# Nanobody substitutions against a Roseobacter ParB N-terminal domain-containing protein

The target is a ParB N-terminal domain-containing protein from uncultured Roseobacter sp.

Target sequence: MQVDFMPLKEKFTIADVRIPLKRKKTLDPAKVEDIAYDILENGQTTPIRLRTEKGGGYILVEGYHRLEALRAIGENEVKGYLVHAQLH

Starting nanobody, numbered sequentially: QVQLVESGGGLVQPGGSLRLSCAASGITISTYYVGWYRQAPGKQRELVARSLLRGPLRYADSVKGRFTISRDNDKSTVYLQMNSLKPEDTAVYYCNIQAAGYSEDGVDESWGQGTQVTVSS

Modelled complex:
């Protein structure tokens, strides 16, 4: 038998993805800029991970610097997986 | 209060040049990404130029080689030098700043009200 269920891979509107405050404080701007230049050259190669929130919208689970690099580039969408991840 | 005020727009003949300025008040732009967007009637707003903290990142294909984004952090001012202007560059141009991470001031993003650029023979 083949692969069981996998999270859906989709495009998401960046503005709809909430970043927890404690995660925001960990951002390294130099890393974001390195990733931004890499994305412009090679495209987004690793989707972020996010989950739904009650009442709509999404919250980031993994891939903060990749998400911020796309925001820095001025993109409106990001590739991601919807997952059932537990918040810490 | 954060305000972005664009200036330098106007009417110019094809082949001409304009320099747009965007003065930011109530904020220090040194930790902000800066950009210029434009919107022509009946069209969606599009990115023209984007600069990260270390310098220019990208330009729209239609303006590469003709437009240059720059900034002066000491004056909290963003610039767009527009050379070899074409009729298709006609639009309202908007200045944008975006926090390069967590902003303790609470200002994540701000937009100017726009300045009209018209390129007509």
């Amino acid at each position: 038998m083949q692969v069981d269920f996998m999270p859906l891979k989709e495009k998401f509107t960046i503005a709809d993805v909430r970043i927890p405050l404690k995660r925001k404080k960990t951002l390294d701007p130099a890393k974001v800029e390195d990733i931004a230049y890499d994305i412009l050259e090679n495209g987004q190669t690793t989707p972020i991970r996010l989950r739904t929130e009650k009442g709509g919208g999404y919250i980031l689970v993994e891939g903060y610097h990749r998400l911020e690099a796309l925001r820095a580039i001025g993109e409106n969408e990001v590739k991601g997986y919807l997952v059932h991840a537990q918040l810490h | 209060q954060v305000q972005l005020v664009e200036s330098g727009g106007g009417l110019v003949q094809p082949g001409g040049s304009l320099r747009l300025s965007c003065a930011a008040s109530g904020i220090t732009i040194s930790t902000y990404y800066v950009g210029w967007y434009r919107q022509a009637p009946g069209k969606q707003r599009e990115l023209v130029a984007r600069s990260l903290l270390r310098g220019p990142l990208r330009y729209a294909d239609s303006v590469k080689g003709r437009f240059t984004i720059s900034r002066d952090n000491d004056k909290s001012t963003v610039y767009l030098q527009m050379n070899s202007l074409k009729p298709e560059d006609t639009a309202v141009y908007y200045c944008n700043i975006q926090a390069a991470g967590y902003s303790e001031d609470g200002v994540d993003e701000s937009w100017g009200q726009g300045t009209q650029v018209t390129v007509s023979s």

All structures and binding changes described here are computed predictions, not laboratory measurements.

## CDR3 and CDR2 side chains

The first candidate, Asp108→Glu, lengthens a CDR3 residue that has no stable contact with the target. It behaves in the model as a binder equivalent to the parent, the best design so far. Glutamate makes no lasting contact either, and the parent is retained.

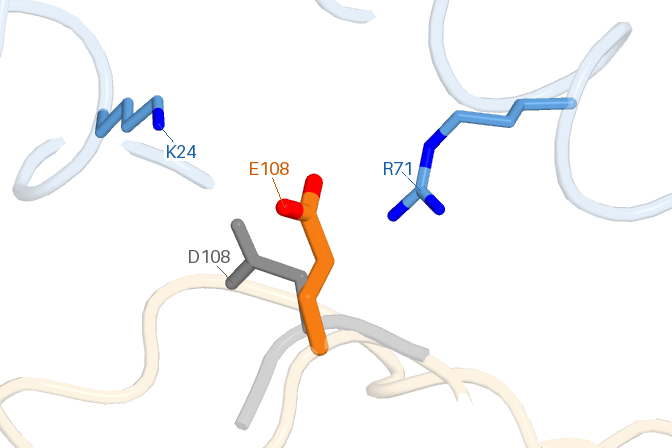
Asp108→Glu with target Lys24 and Arg71, showing the old side chain in gray, the new one in orange and target residues in blue. The close-ups each come from a single predicted structure, whose polar contacts are dashed; the text follows the consensus of the predictions, so the two can differ.

Leu52→Lys replaces a CDR2 leucine lying against target Glu33 and Ala72. Predicted affinity drops sharply, and no reliable binding mode emerges. Although lysine could in principle pair with Glu33, the site probably needs a compact nonpolar group.

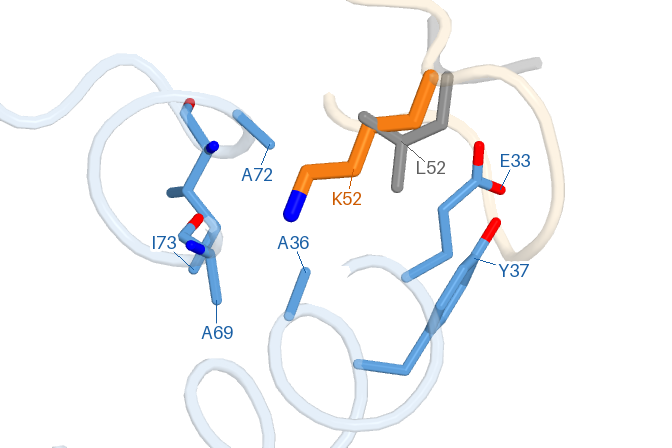
Leu52→Lys, overlaid on the parent's pose, with target Glu33, Tyr37 and Ala72.

Tyr102→Leu removes a CDR3 ring resting on target Leu21, Lys24 and Lys25. Introducing it leaves computed affinity essentially unchanged. Leucine keeps only the Lys24 contact, suggesting that broad coverage of this patch adds little.

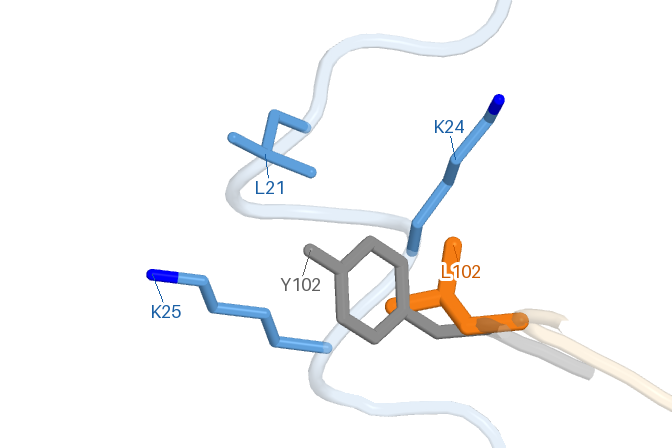
Tyr102→Leu with target Leu21, Lys24 and Lys25.

## CDR2 along the target's Glu33–Leu40 helix

Arg54→Met replaces a residue that forms salt bridges with target Glu33 and Asp34, packs against Glu33 and Tyr37, and hydrogen-bonds to the Ala30 backbone. The predicted effect on binding is negligible. Methionine touches Ala30 and Glu33 and preserves a main-chain hydrogen bond to Glu33. New hydrogen bonds from binder Tyr33 and Gly101 to target Glu68 may help offset the lost charge pairs.

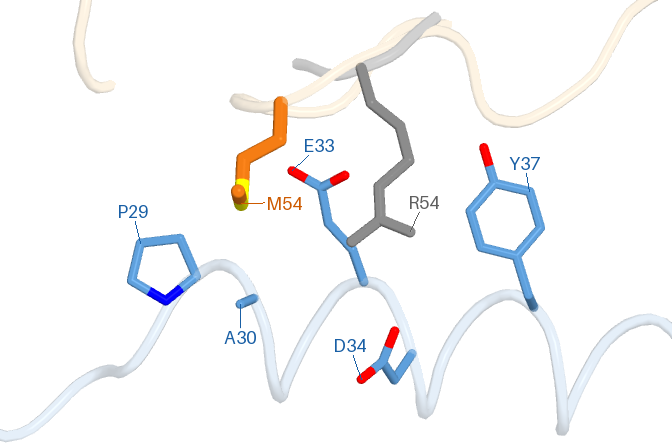
Arg54→Met with target Ala30, Glu33, Asp34 and Tyr37.

Leu57→Ser shrinks a side chain nestled among target Tyr37, Leu40 and Ile73. The substitution is modelled as unfavorable. Serine holds no persistent contact, and although neighboring binder residues pick up contacts with Ile73 and Tyr37, they apparently cannot replace leucine's cover of this hydrophobic patch.

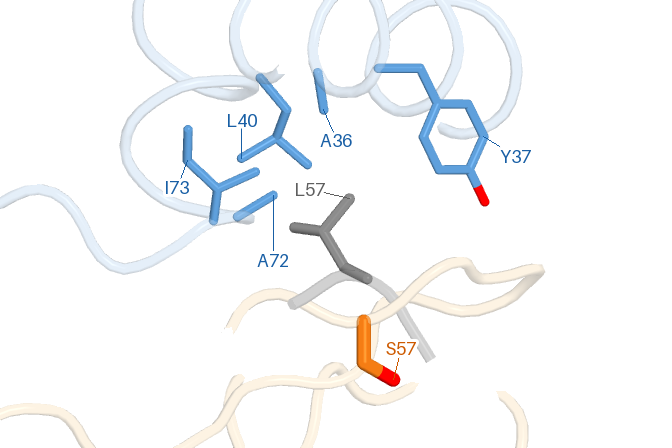
Leu57→Ser with target Tyr37, Leu40 and Ile73.

## Around target Arg71–Glu75

Gln98→Arg alters a CDR3 residue that leans on target Arg71 and hydrogen-bonds to its backbone. Expected affinity after the substitution is about the same. Arginine keeps both interactions but brings two positive charges together, a cost possibly balanced by a new salt bridge from binder Asp108 to Arg71.

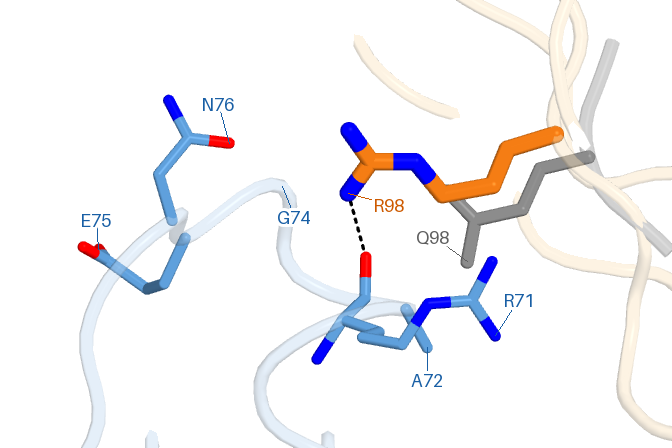
Gln98→Arg with target Arg71 and Ala72.

Tyr33→Ala strips a CDR1 ring that sits against target Ala72. The variant behaves computationally as a severely compromised binder, with no dependable placement on the target. The ring probably fills space over the small Ala72 side chain and may also brace the neighboring loops.

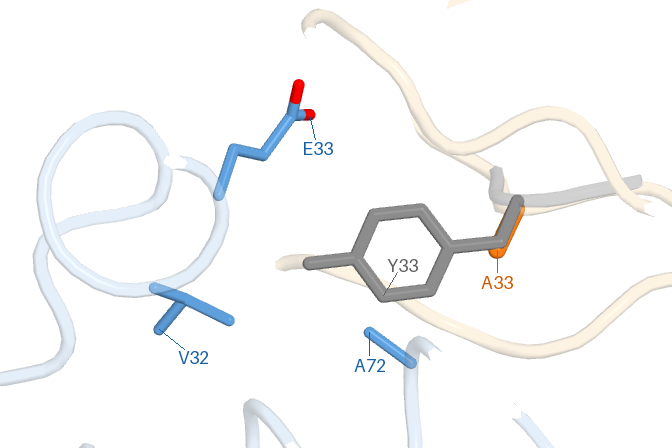
Tyr33→Ala, overlaid on the parent's pose, with target Val32, Glu33 and Ala72.

Arg50→Glu reverses the charge of a CDR2 residue hydrogen-bonded to the backbone of target Ala72. Predicted affinity falls steeply, and the model cannot settle on a complex. Glutamate cannot donate a hydrogen bond to a carbonyl, and its negative charge is likely unwelcome at a helix C-terminus.

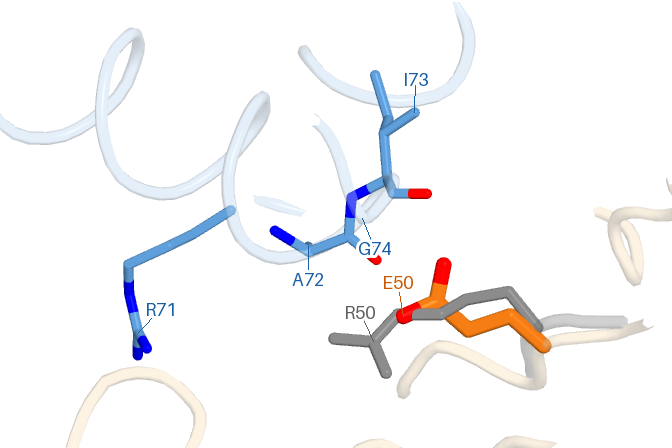
Arg50→Glu, overlaid on the parent's pose, with target Arg71 through Gly74.

Arg58→Ser removes a side chain that lies across target Leu40 and Ile73 and forms a salt bridge with Glu75. It leaves modelled affinity much as it was. Serine merely grazes Leu40, so these interactions appear dispensable, and the starting design remains the parent.

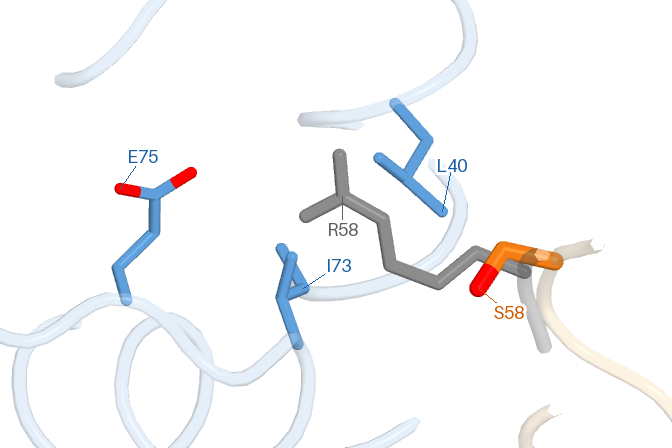
Arg58→Ser with target Leu40, Ile73 and Glu75.

## CDR3 along target Leu21–Pro29

Gly101→Tyr adds a side chain where the binder only brushes target Leu27. The prediction is enhanced binding, and this candidate becomes the parent. Tyrosine packs against target Pro29. Aromatic rings pair well with proline, and replacing glycine may also stiffen the loop.

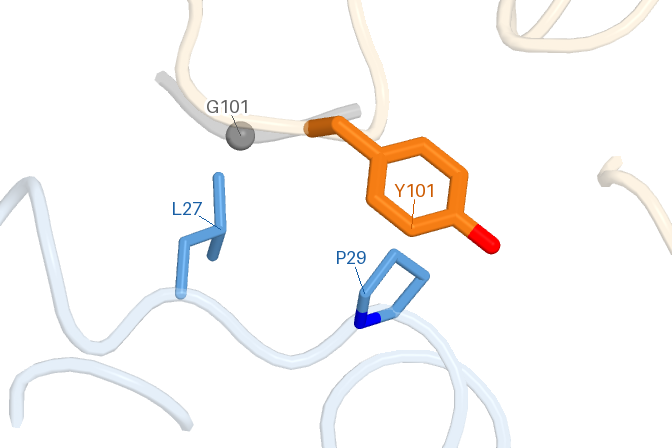
Gly101→Tyr with target Leu27 and Pro29.

Tyr102→Trp enlarges the ring on target Leu21, Lys24 and Lys25. It is computed to have no appreciable effect and is not adopted. Tryptophan contacts the same residues, so, as with leucine, side-chain size seems to matter little here.

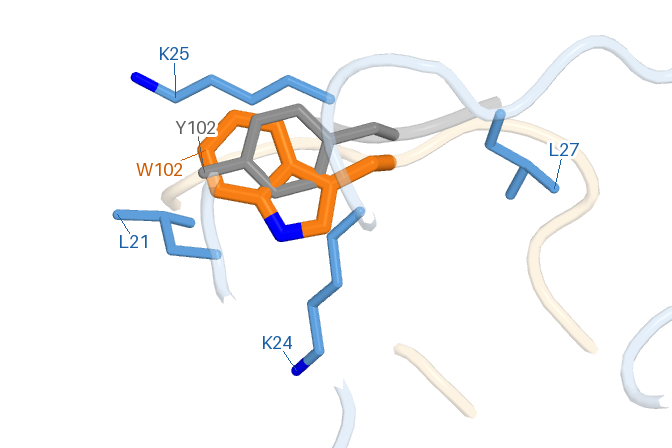
Tyr102→Trp with target Leu21, Lys24 and Lys25.

Ala100→Thr changes a small residue that, in the current parent, sits against target Pro29. Predicted affinity after the substitution is reduced. Threonine loses Pro29 and only skims target Leu27 and Arg71, while binder Tyr102 trades Leu21 and Lys25 for Glu68. The branched side chain probably fits poorly and displaces the loop.

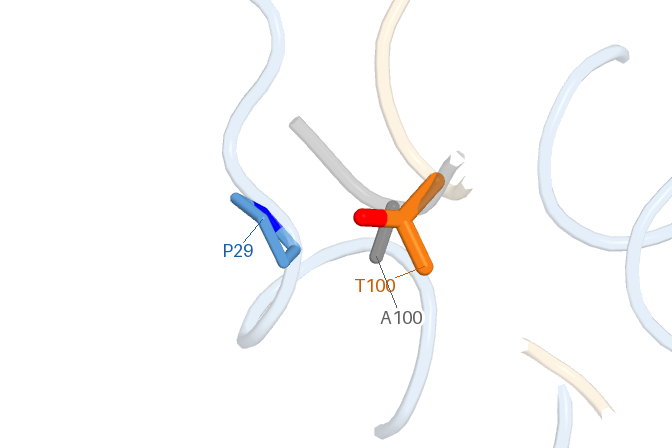
Ala100→Thr with target Pro29.

## CDR2 beside target Glu33 and Tyr37

Gly55→Arg puts a long side chain on a residue in marginal contact with target Tyr37. The variant is predicted to be a much weaker binder. Arginine gains packing and a main-chain hydrogen bond with Tyr37, but binder Arg50 and Arg58 lose their packing on target Ile73, and the salt bridge to Glu75 breaks. Since Arg58→Ser is tolerated, these losses may be symptoms of a distorted turn that needs glycine's flexibility.

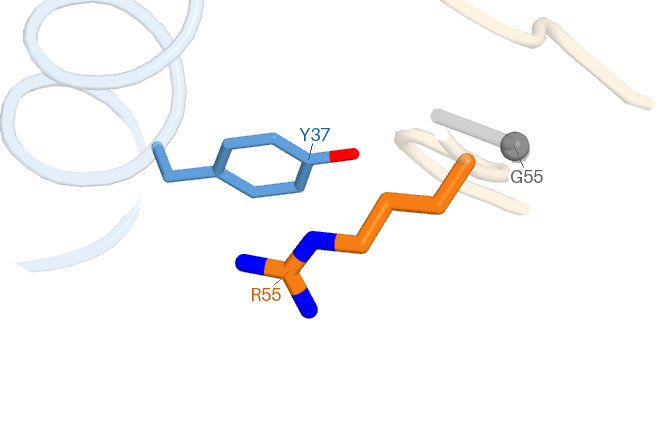
Gly55→Arg with target Tyr37.

Leu52→Arg again replaces the leucine facing target Glu33 and Ala72. Computed affinity plunges, and no credible docked arrangement is found. Together with the lysine result, this suggests that the nearby acid does not compensate for burying a long, charged side chain.

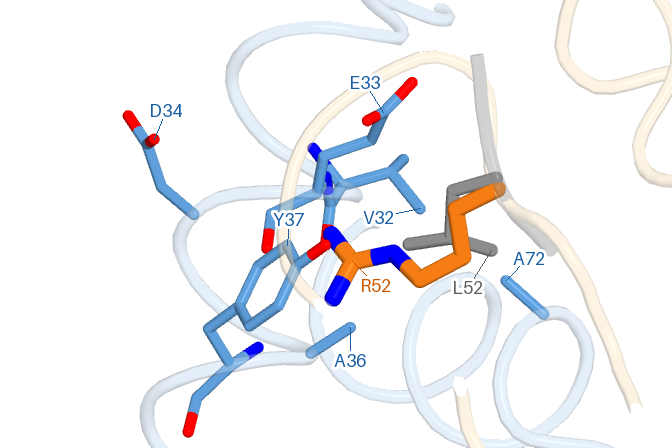
Leu52→Arg, overlaid on the parent's pose, with target Glu33, Tyr37 and Ala72.

## Contacts with target Arg71 and Pro29

Gln98→Leu exchanges the amide resting on target Arg71 for a hydrocarbon. Introducing it increases predicted affinity, and the candidate, which also carries Tyr101, becomes the parent. Leucine packs against both Arg71 and Ala72, while binder Leu52 gives up Ala72, Leu53 reaches target Pro29 and Asp108 pairs with Arg71. That salt bridge also accompanies the neutral Gln98→Arg, so better nonpolar packing is the likelier explanation.

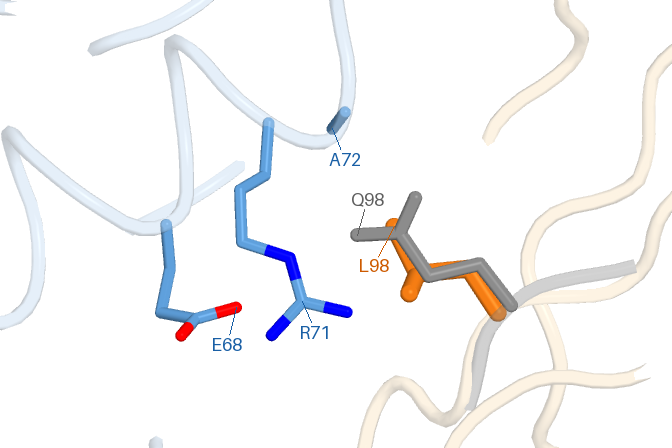
Gln98→Leu with target Glu68, Arg71 and Ala72.

Leu53→Ile reshapes a CDR2 residue that touches target Pro29 and Glu33 and hydrogen-bonds to Glu33 through its main chain. Binding is predicted to be about equal, and the parent is kept. Isoleucine loses the packing but preserves the hydrogen bond, and binder Leu52 gains contact with target Tyr37. The backbone may matter more here than the side chain's exact shape.

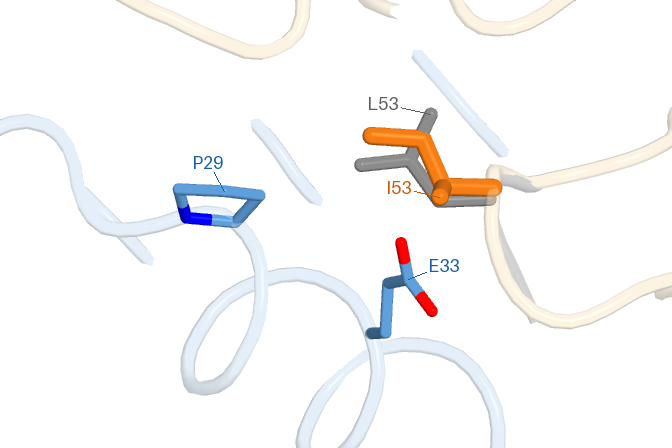
Leu53→Ile with target Pro29 and Glu33.

## The overall interface

The best design is Gly101→Tyr + Gln98→Leu. It is predicted to bind far better than the starting nanobody, with a confidently modelled interface.

Final sequence: QVQLVESGGGLVQPGGSLRLSCAASGITISTYYVGWYRQAPGKQRELVARSLLRGPLRYADSVKGRFTISRDNDKSTVYLQMNSLKPEDTAVYYCNILAAYYSEDGVDESWGQGTQVTVSS

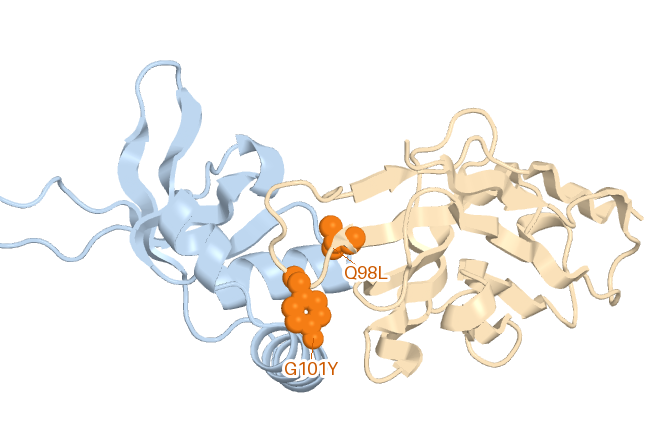
The final complex, with the target in pale blue, the binder in pale orange and the substituted side chains as orange spheres.

The predictions favor close, largely nonpolar cover of the target's helical surface. Binder Tyr33 supplies a ring over target Val32, Glu33 and Ala72, and Leu52 a compact hydrophobe beside Glu33. Leu57 fills the patch formed by target Ala36, Tyr37, Leu40 and Ile73, while Arg50 provides a hydrogen-bond donor for the Ala72 backbone. In CDR3, leucine is favored at position 98, against target Arg71 and Ala72, and an aromatic ring at 101, against Pro29.

The salt bridges of binder Arg54 and Arg58 appear individually expendable, and positions 53, 102 and 108 tolerate the alternatives tested, although 108 was varied only before it engaged target Arg71. The predictions argue against positive charge at binder position 52, negative charge at 50, small side chains at 33 or 57, and added bulk in place of Gly55 or Ala100.